# Designing a nanobody against a Prevotella Mrr domain protein

How does a binder grip a surface that mixes oily side chains with charged ones? Nonpolar groups gain from being covered, while charges give up water at a cost and usually need a partner in return. That is the problem at this site on a type IV restriction endonuclease Mrr domain-containing protein from Prevotella. Every structure and outcome here is a model prediction, and experiments might tell a different story.

The target sequence: MQIIFNSGWFEYEVAQMVSKWKYAKEIWLNTIYPYNNKYPKNEIDIIVNTGYKLIMIECKTQIYDNTDIDKFNTAVKNYGGLGSKALFITDAKMKPEAIEKCSDNHILSFSMKDFENRQSAQESLFQLLDKELFYINTK

The starting nanobody: QVQLQESGGGLVQAGGSLRLSCAVSGILVSDAFMYWYRQAPGKQRELVAIIQSSGVPSYADSAKGRFTISRDNTKNTVYLQMDNLKPEDTAVYYCNANYLPQRYWGQGTQVTVSS

Here is the predicted structure of the unmutated complex.
């Protein structure tokens, strides 16, 4: 339980940050609500509903090796539908091999540690989300 | 049509420098994750450097401290500056764009470092 709380604060921080993104219509956290049978409880940290697409987000404070990316990729394949997007967010520097692995599996990758502060990280994250999901709601 | 064309390779003595260029058409380099790979004869292709769409660079261990990836968005071109070259850097260097969901490859440019 205490180990879960060490990673749970980052999930909440990411969820709070993404809630400020203009295309986030709904946000579901596996740690706040038991998910219904459609969405597996412990495989996806955050799901963002944009009205058109779901963004599935994995939050990691540390990256032990590339298996974290493999586990997330498997969960996205099992529960993501057409039009869903996957985002891997970490509070650790990503090695280039991990970035490459995310890209090869169509997973957006983002490290909070690439930026001087949380404000600049948030601005860059929103730019990434806009660009990769863009025209999410093309009129 | 997306096209990537590398240039700037050649023969250079150990300790020398080269700058590789990857001219891109059909997509904006600022919208993609841009990669440099290299492949020496008889070896597997290996990652050298990445510049993310945000502009954040990352380097493989073999490149750290000697190579610098950069880009010029107005010329839509990615660069790899290679300093203090060693014979083991001899390879064909490839530019690659990951513009989800597609990956695009250049044809490569030969770099030969003589001792």

Residues are numbered sequentially along each chain, without an antibody numbering scheme. At the start, the nanobody's Phe33, Leu47 and Ile50 cover a nonpolar patch formed by the target's Pro96 and Ile99, while its Tyr35 and Tyr37 hydrogen-bond to the target's Ser103 and Glu100, respectively. Each round mutates the parent, meaning the best design so far.

Round 1. The sequence containing R103G, in CDR3, is predicted to bind the target more loosely than the parent. The nanobody's Arg103 forms a salt bridge with the target's Asp104, and with glycine there the model cannot place the nanobody confidently. Losing the charge pair is a likely cause, though glycine may also loosen the loop. Arg103 stays.

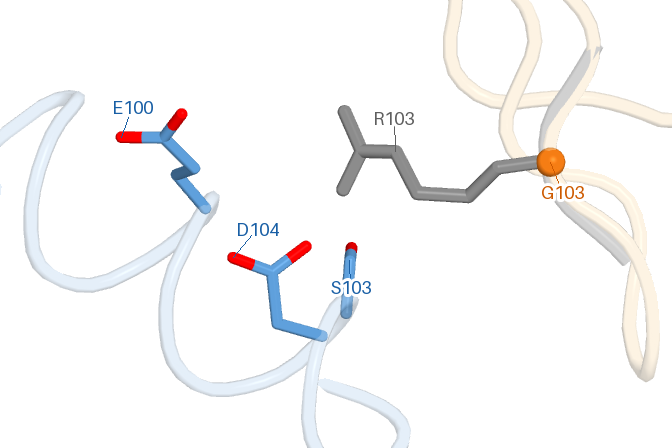
R103G laid onto the parent's pose near the target's Glu100, Ser103 and Asp104, with the old side chain gray, the new one orange and target residues blue. In every panel, a dashed line is a polar contact in that particular model; a bond that most other predictions lack is treated as absent in the text.

Round 2. Variant S54L behaves as an improved binder in the model. Ser54 in CDR2 only grazes the target's Ser124, whereas leucine rests against both Ser124 and Phe110. A longer, nonpolar side chain suits an aromatic neighbor, and probably covers surface that serine leaves open. This becomes the parent.

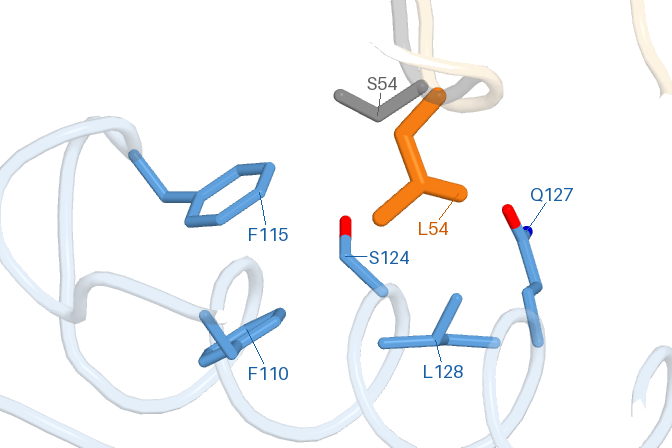
S54L with the target's Phe110, Phe115, Ser124, Gln127 and Leu128.

Round 3. Against the target, the variant with S58W and R103K is predicted to perform far worse than the parent. Ser58 in CDR2 sits against the target's Pro96 and Arg103 pairs with its Asp104, but the double mutant has no reliable pose. Tryptophan may be too bulky, or lysine may reproduce arginine's geometry poorly despite keeping the charge. The effects cannot be separated, and both mutations are dropped.

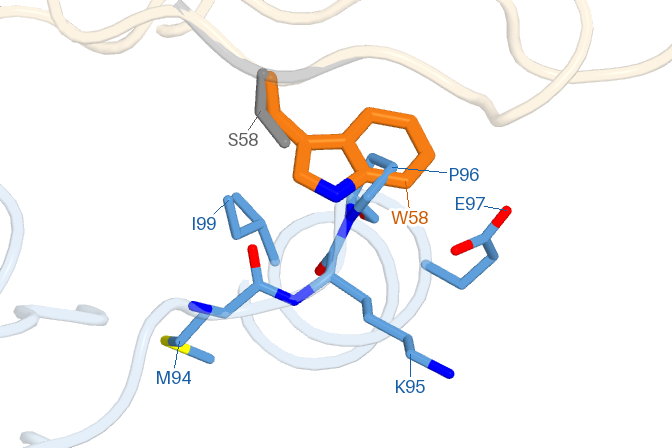
S58W laid onto the parent's pose near the target's Met94, Lys95, Pro96, Glu97 and Ile99.

Round 4. The sequence containing V56K is predicted to bind much more loosely. Val56 in CDR2 lies against the target's Asp114 and Phe115. Lysine could in principle pair with that aspartate, yet no dependable binding arrangement emerges. Compact packing against the phenylalanine may matter more than a possible charge pair, so valine remains.

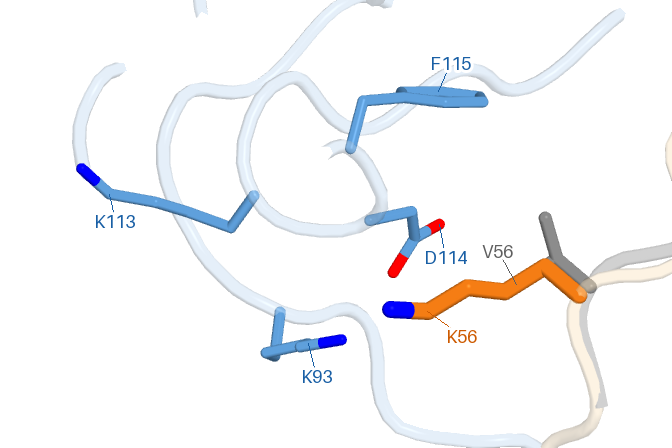
V56K laid onto the parent's pose near the target's Lys93, Lys113, Asp114 and Phe115.

Round 5. The variant combining Q52Y and N98L behaves as a badly compromised binder in the model. Gln52 in CDR2 brushes the target's Ile99, Ser109 and Asp114, while Asn98 in CDR3 touches the target's Ser103 and hydrogen-bonds to its backbone. The mutant's placement is uncertain. Leucine's side chain cannot hydrogen-bond and tyrosine needs more room, so either could be responsible. Neither is kept.

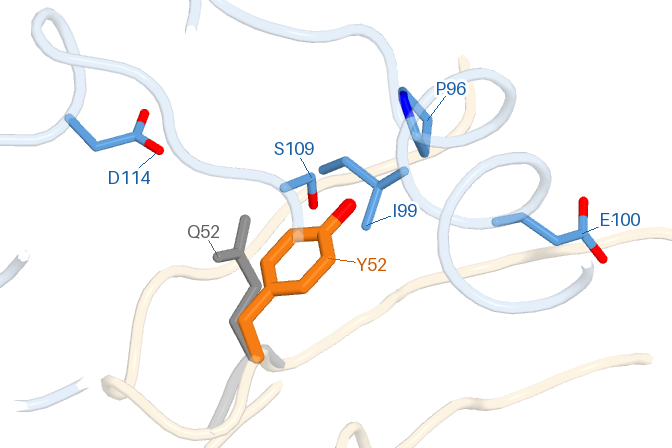
Q52Y laid onto the parent's pose near the target's Pro96, Ile99, Glu100, Ser109 and Asp114.

Round 6. Against the target, the I50Y variant is expected to perform far worse than the parent. Ile50 in CDR2 covers the target's Pro96 and Ile99, a good match of hydrocarbon to hydrocarbon. With tyrosine the model settles on no convincing pose, perhaps because a rigid ring does not fit the same space. The parent is unchanged.

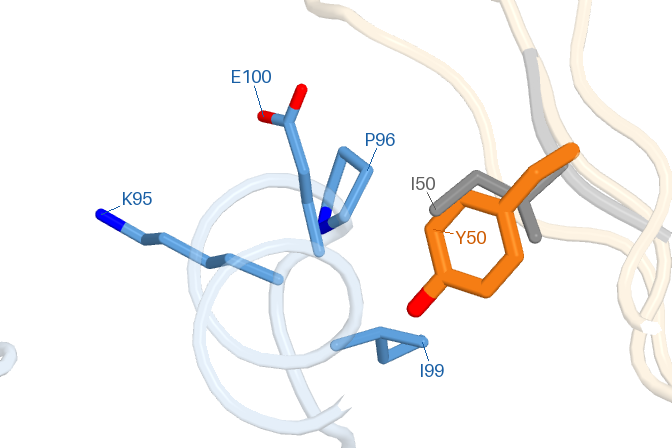
I50Y laid onto the parent's pose near the target's Lys95, Pro96, Ile99 and Glu100.

Round 7. The sequence containing D31E is predicted to bind far more loosely. Asp31 in CDR1 makes a salt bridge with the target's Lys131, and the glutamate variant cannot be positioned with confidence. The charge is the same, so the extra length may be the trouble, although the contacts do not show why. The mutation is discarded.

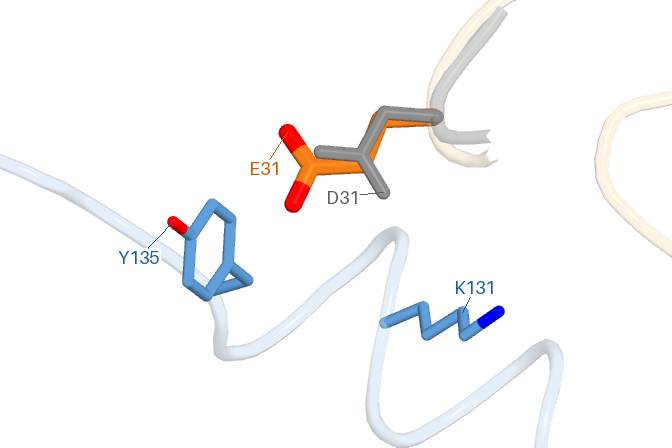
D31E with the target's Lys131 and Tyr135.

Round 8. Variant L100Q behaves as a greatly improved binder in the model. Leucine and glutamine at this CDR3 position both lie against the target's His106, so the contacts leave the gain unexplained. An amide may simply be more comfortable beside a polar histidine ring. The new parent carries S54L and L100Q.

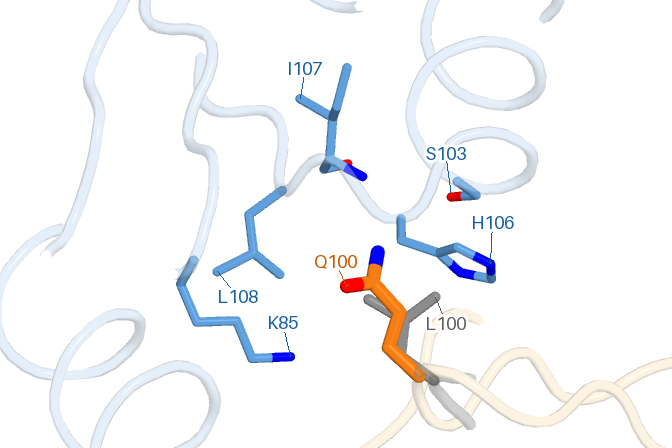
L100Q with the target's Lys85, Ser103, His106, Ile107 and Leu108.

Round 9. Against the target, the Y99F variant is predicted to perform on par with the parent. Tyr99 in CDR3 has no consistent target contact, while phenylalanine leans on the target's Tyr135. Aromatic rings often pack well together, but this added contact brings no clear benefit. Tyrosine stays.

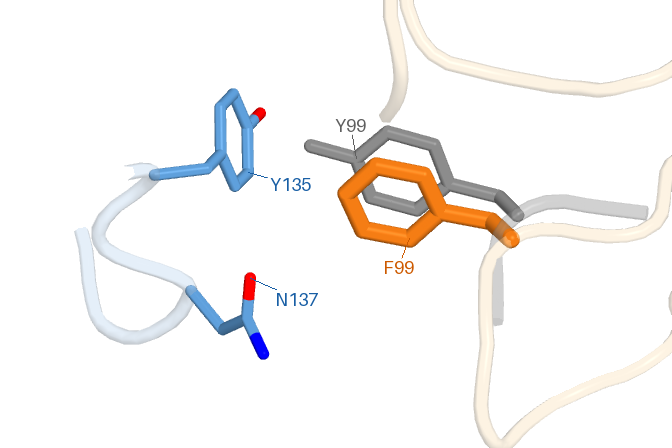
Y99F with the target's Tyr135 and Asn137.

Round 10. The sequence containing I50F is predicted to bind much more loosely. As with tyrosine, isoleucine's fit against the target's Pro96 and Ile99 gives way to an uncertain pose. Phenylalanine has no hydroxyl, which points to the ring's size or shape as the shared problem. Ile50 is retained.

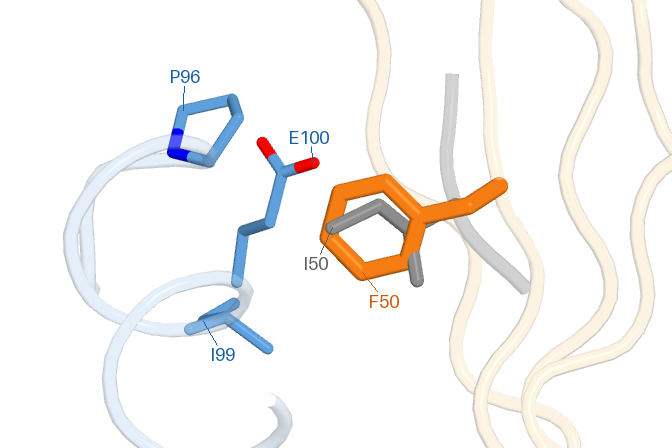
I50F with the target's Pro96, Ile99 and Glu100.

Round 11. Variant S30P behaves as a compromised binder in the model. Ser30 in CDR1 lightly touches the target's Lys131, and its backbone hydrogen-bonds to that lysine in the starting design. Proline holds no lasting contact, possibly because its ring restricts the backbone and shifts the loop. Serine stays.

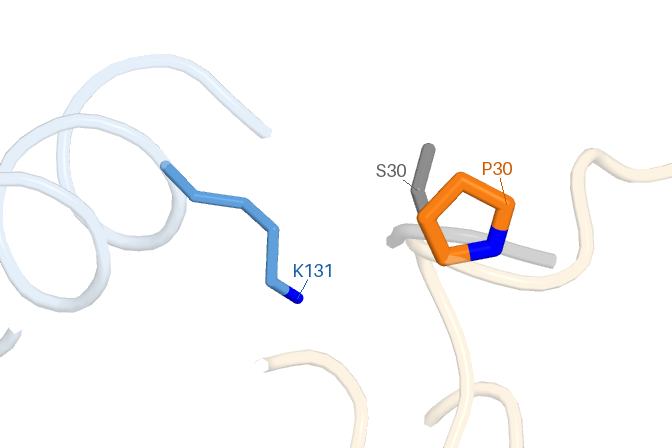
S30P with the target's Lys131.

Round 12. Against the target, the variant with Y35N and L54P is expected to perform far worse than the parent. Tyr35 in CDR1 rests on the target's Glu100 and hydrogen-bonds to its Ser103, while Leu54 now meets the target's Phe110, Ser124, Gln127 and Leu128. The mutant has no trustworthy pose. Asparagine may be too short, proline may distort CDR2, or both. Neither is carried forward.

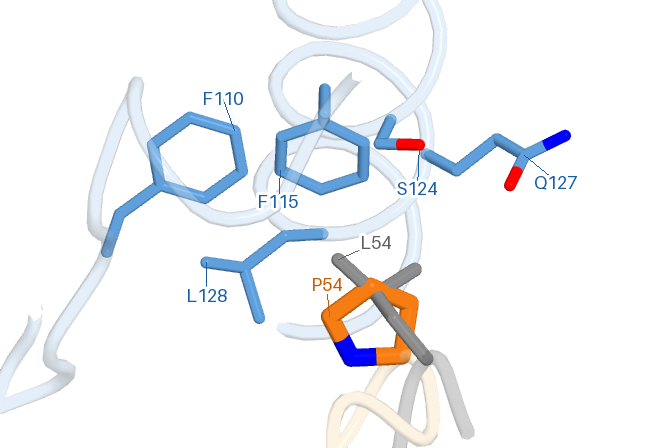
L54P with the target's Phe110, Phe115, Ser124, Gln127 and Leu128.

Round 13. The sequence containing D31N and P101N is predicted to bind more tightly. Asn31 gives up the salt bridge and only skims the target's Lys131. In CDR3, Asn101 settles against the target's His106, which Pro101 hardly reaches. The nanobody's Gln100 leaves that histidine, and its Asn98 gains a hydrogen bond to the target's Ser103. Removing proline may let the loop resettle, but neither mutation can take the credit alone. Both join the parent.

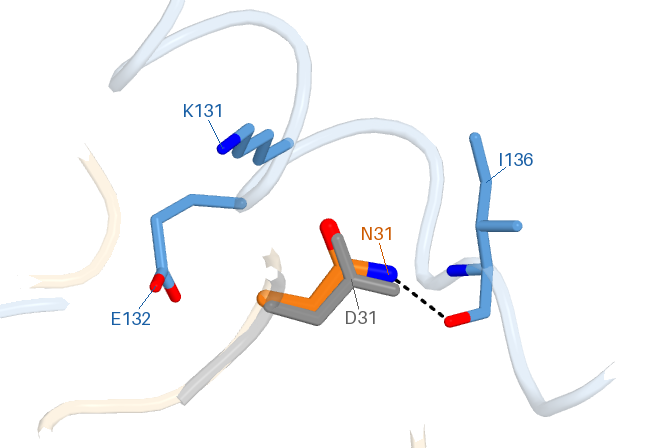
D31N with the target's Lys131, Glu132 and Ile136.

Round 14. Variant L28F behaves as a binder equivalent to the parent in the model. Leu28 in CDR1 makes glancing contact with the target's Asn137 and Lys139, and phenylalanine makes none that persists. This position seems too peripheral for the swap to matter, and leucine stays.

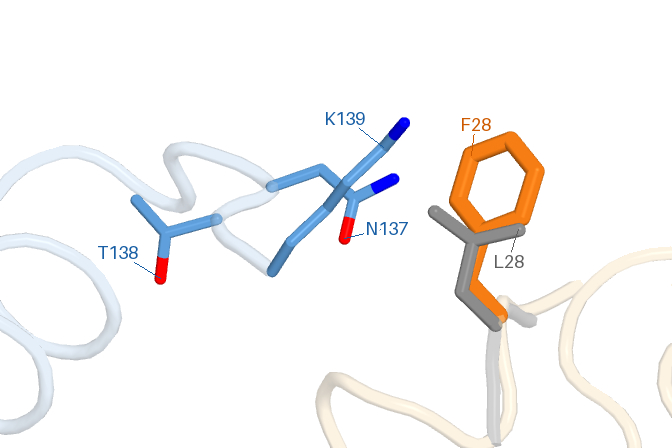
L28F with the target's Asn137, Thr138 and Lys139.

Round 15. Against the target, the Y99F variant of the current parent is predicted to perform on par with it. This time the nanobody's Tyr99 already rests on the target's Tyr135, and phenylalanine does the same. The hydroxyl appears to contribute little, and the parent stands.

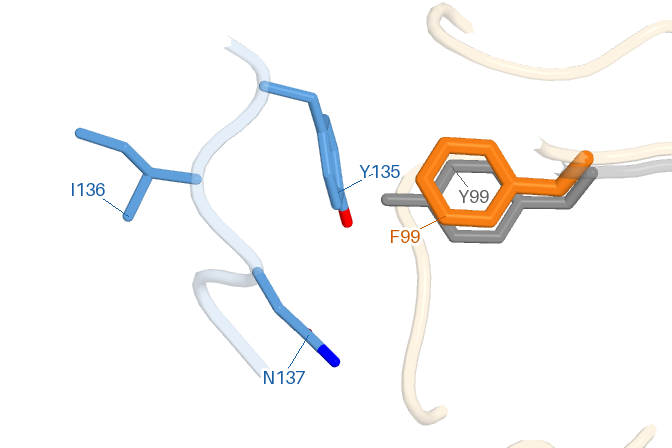
Y99F with the target's Tyr135, Ile136 and Asn137.

The best design overall comes from round 13 and carries D31N, S54L, L100Q and P101N. It is predicted to bind far better than the starting nanobody, with a confidently modelled interface.

The final sequence: QVQLQESGGGLVQAGGSLRLSCAVSGILVSNAFMYWYRQAPGKQRELVAIIQSLGVPSYADSAKGRFTISRDNTKNTVYLQMDNLKPEDTAVYYCNANYQNQRYWGQGTQVTVSS

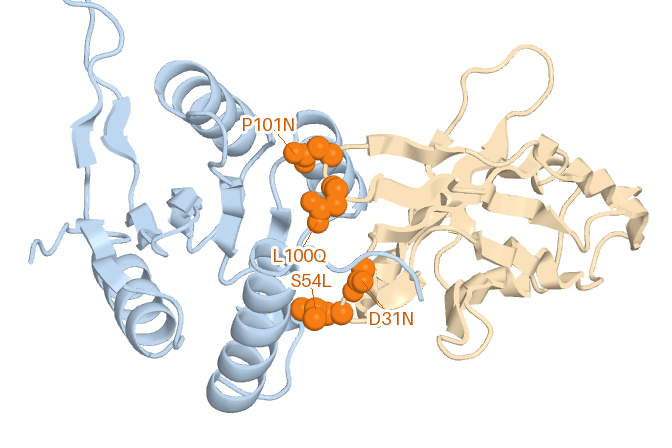
The final complex, with the target pale blue, the nanobody pale orange and the side chains that differ from the start as orange spheres.

So what does this target want? The predictions favor close-fitting nonpolar side chains on its hydrophobic patches: the nanobody's Phe33, Leu47 and Ile50 over the target's Pro96 and Ile99, with the small Ser58 alongside, then Leu54 against the target's Phe110 and Val56 against its Phe115.

Along the target's Glu100, Ser103 and Asp104, they favor polar partners: hydrogen bonds from the nanobody's Tyr35, Tyr37 and Asn98, and a salt bridge from its Arg103. Amides suit the neighboring part of CDR3, where Gln100 ends up against the target's Tyr135 and Asn101 against its His106. Either tyrosine or phenylalanine serves at nanobody position 99. The target's Lys131 hydrogen-bonds to the backbones of the nanobody's Ser30 and Ser53, and in this design it needs no acidic partner at position 31.

The predictions argue against aromatic rings at nanobody position 50, lysine at 56, glutamate at 31, proline at 30 and glycine at 103. The pairs S58W with R103K, Q52Y with N98L, and Y35N with L54P are also disfavored, though the blame within each remains unresolved.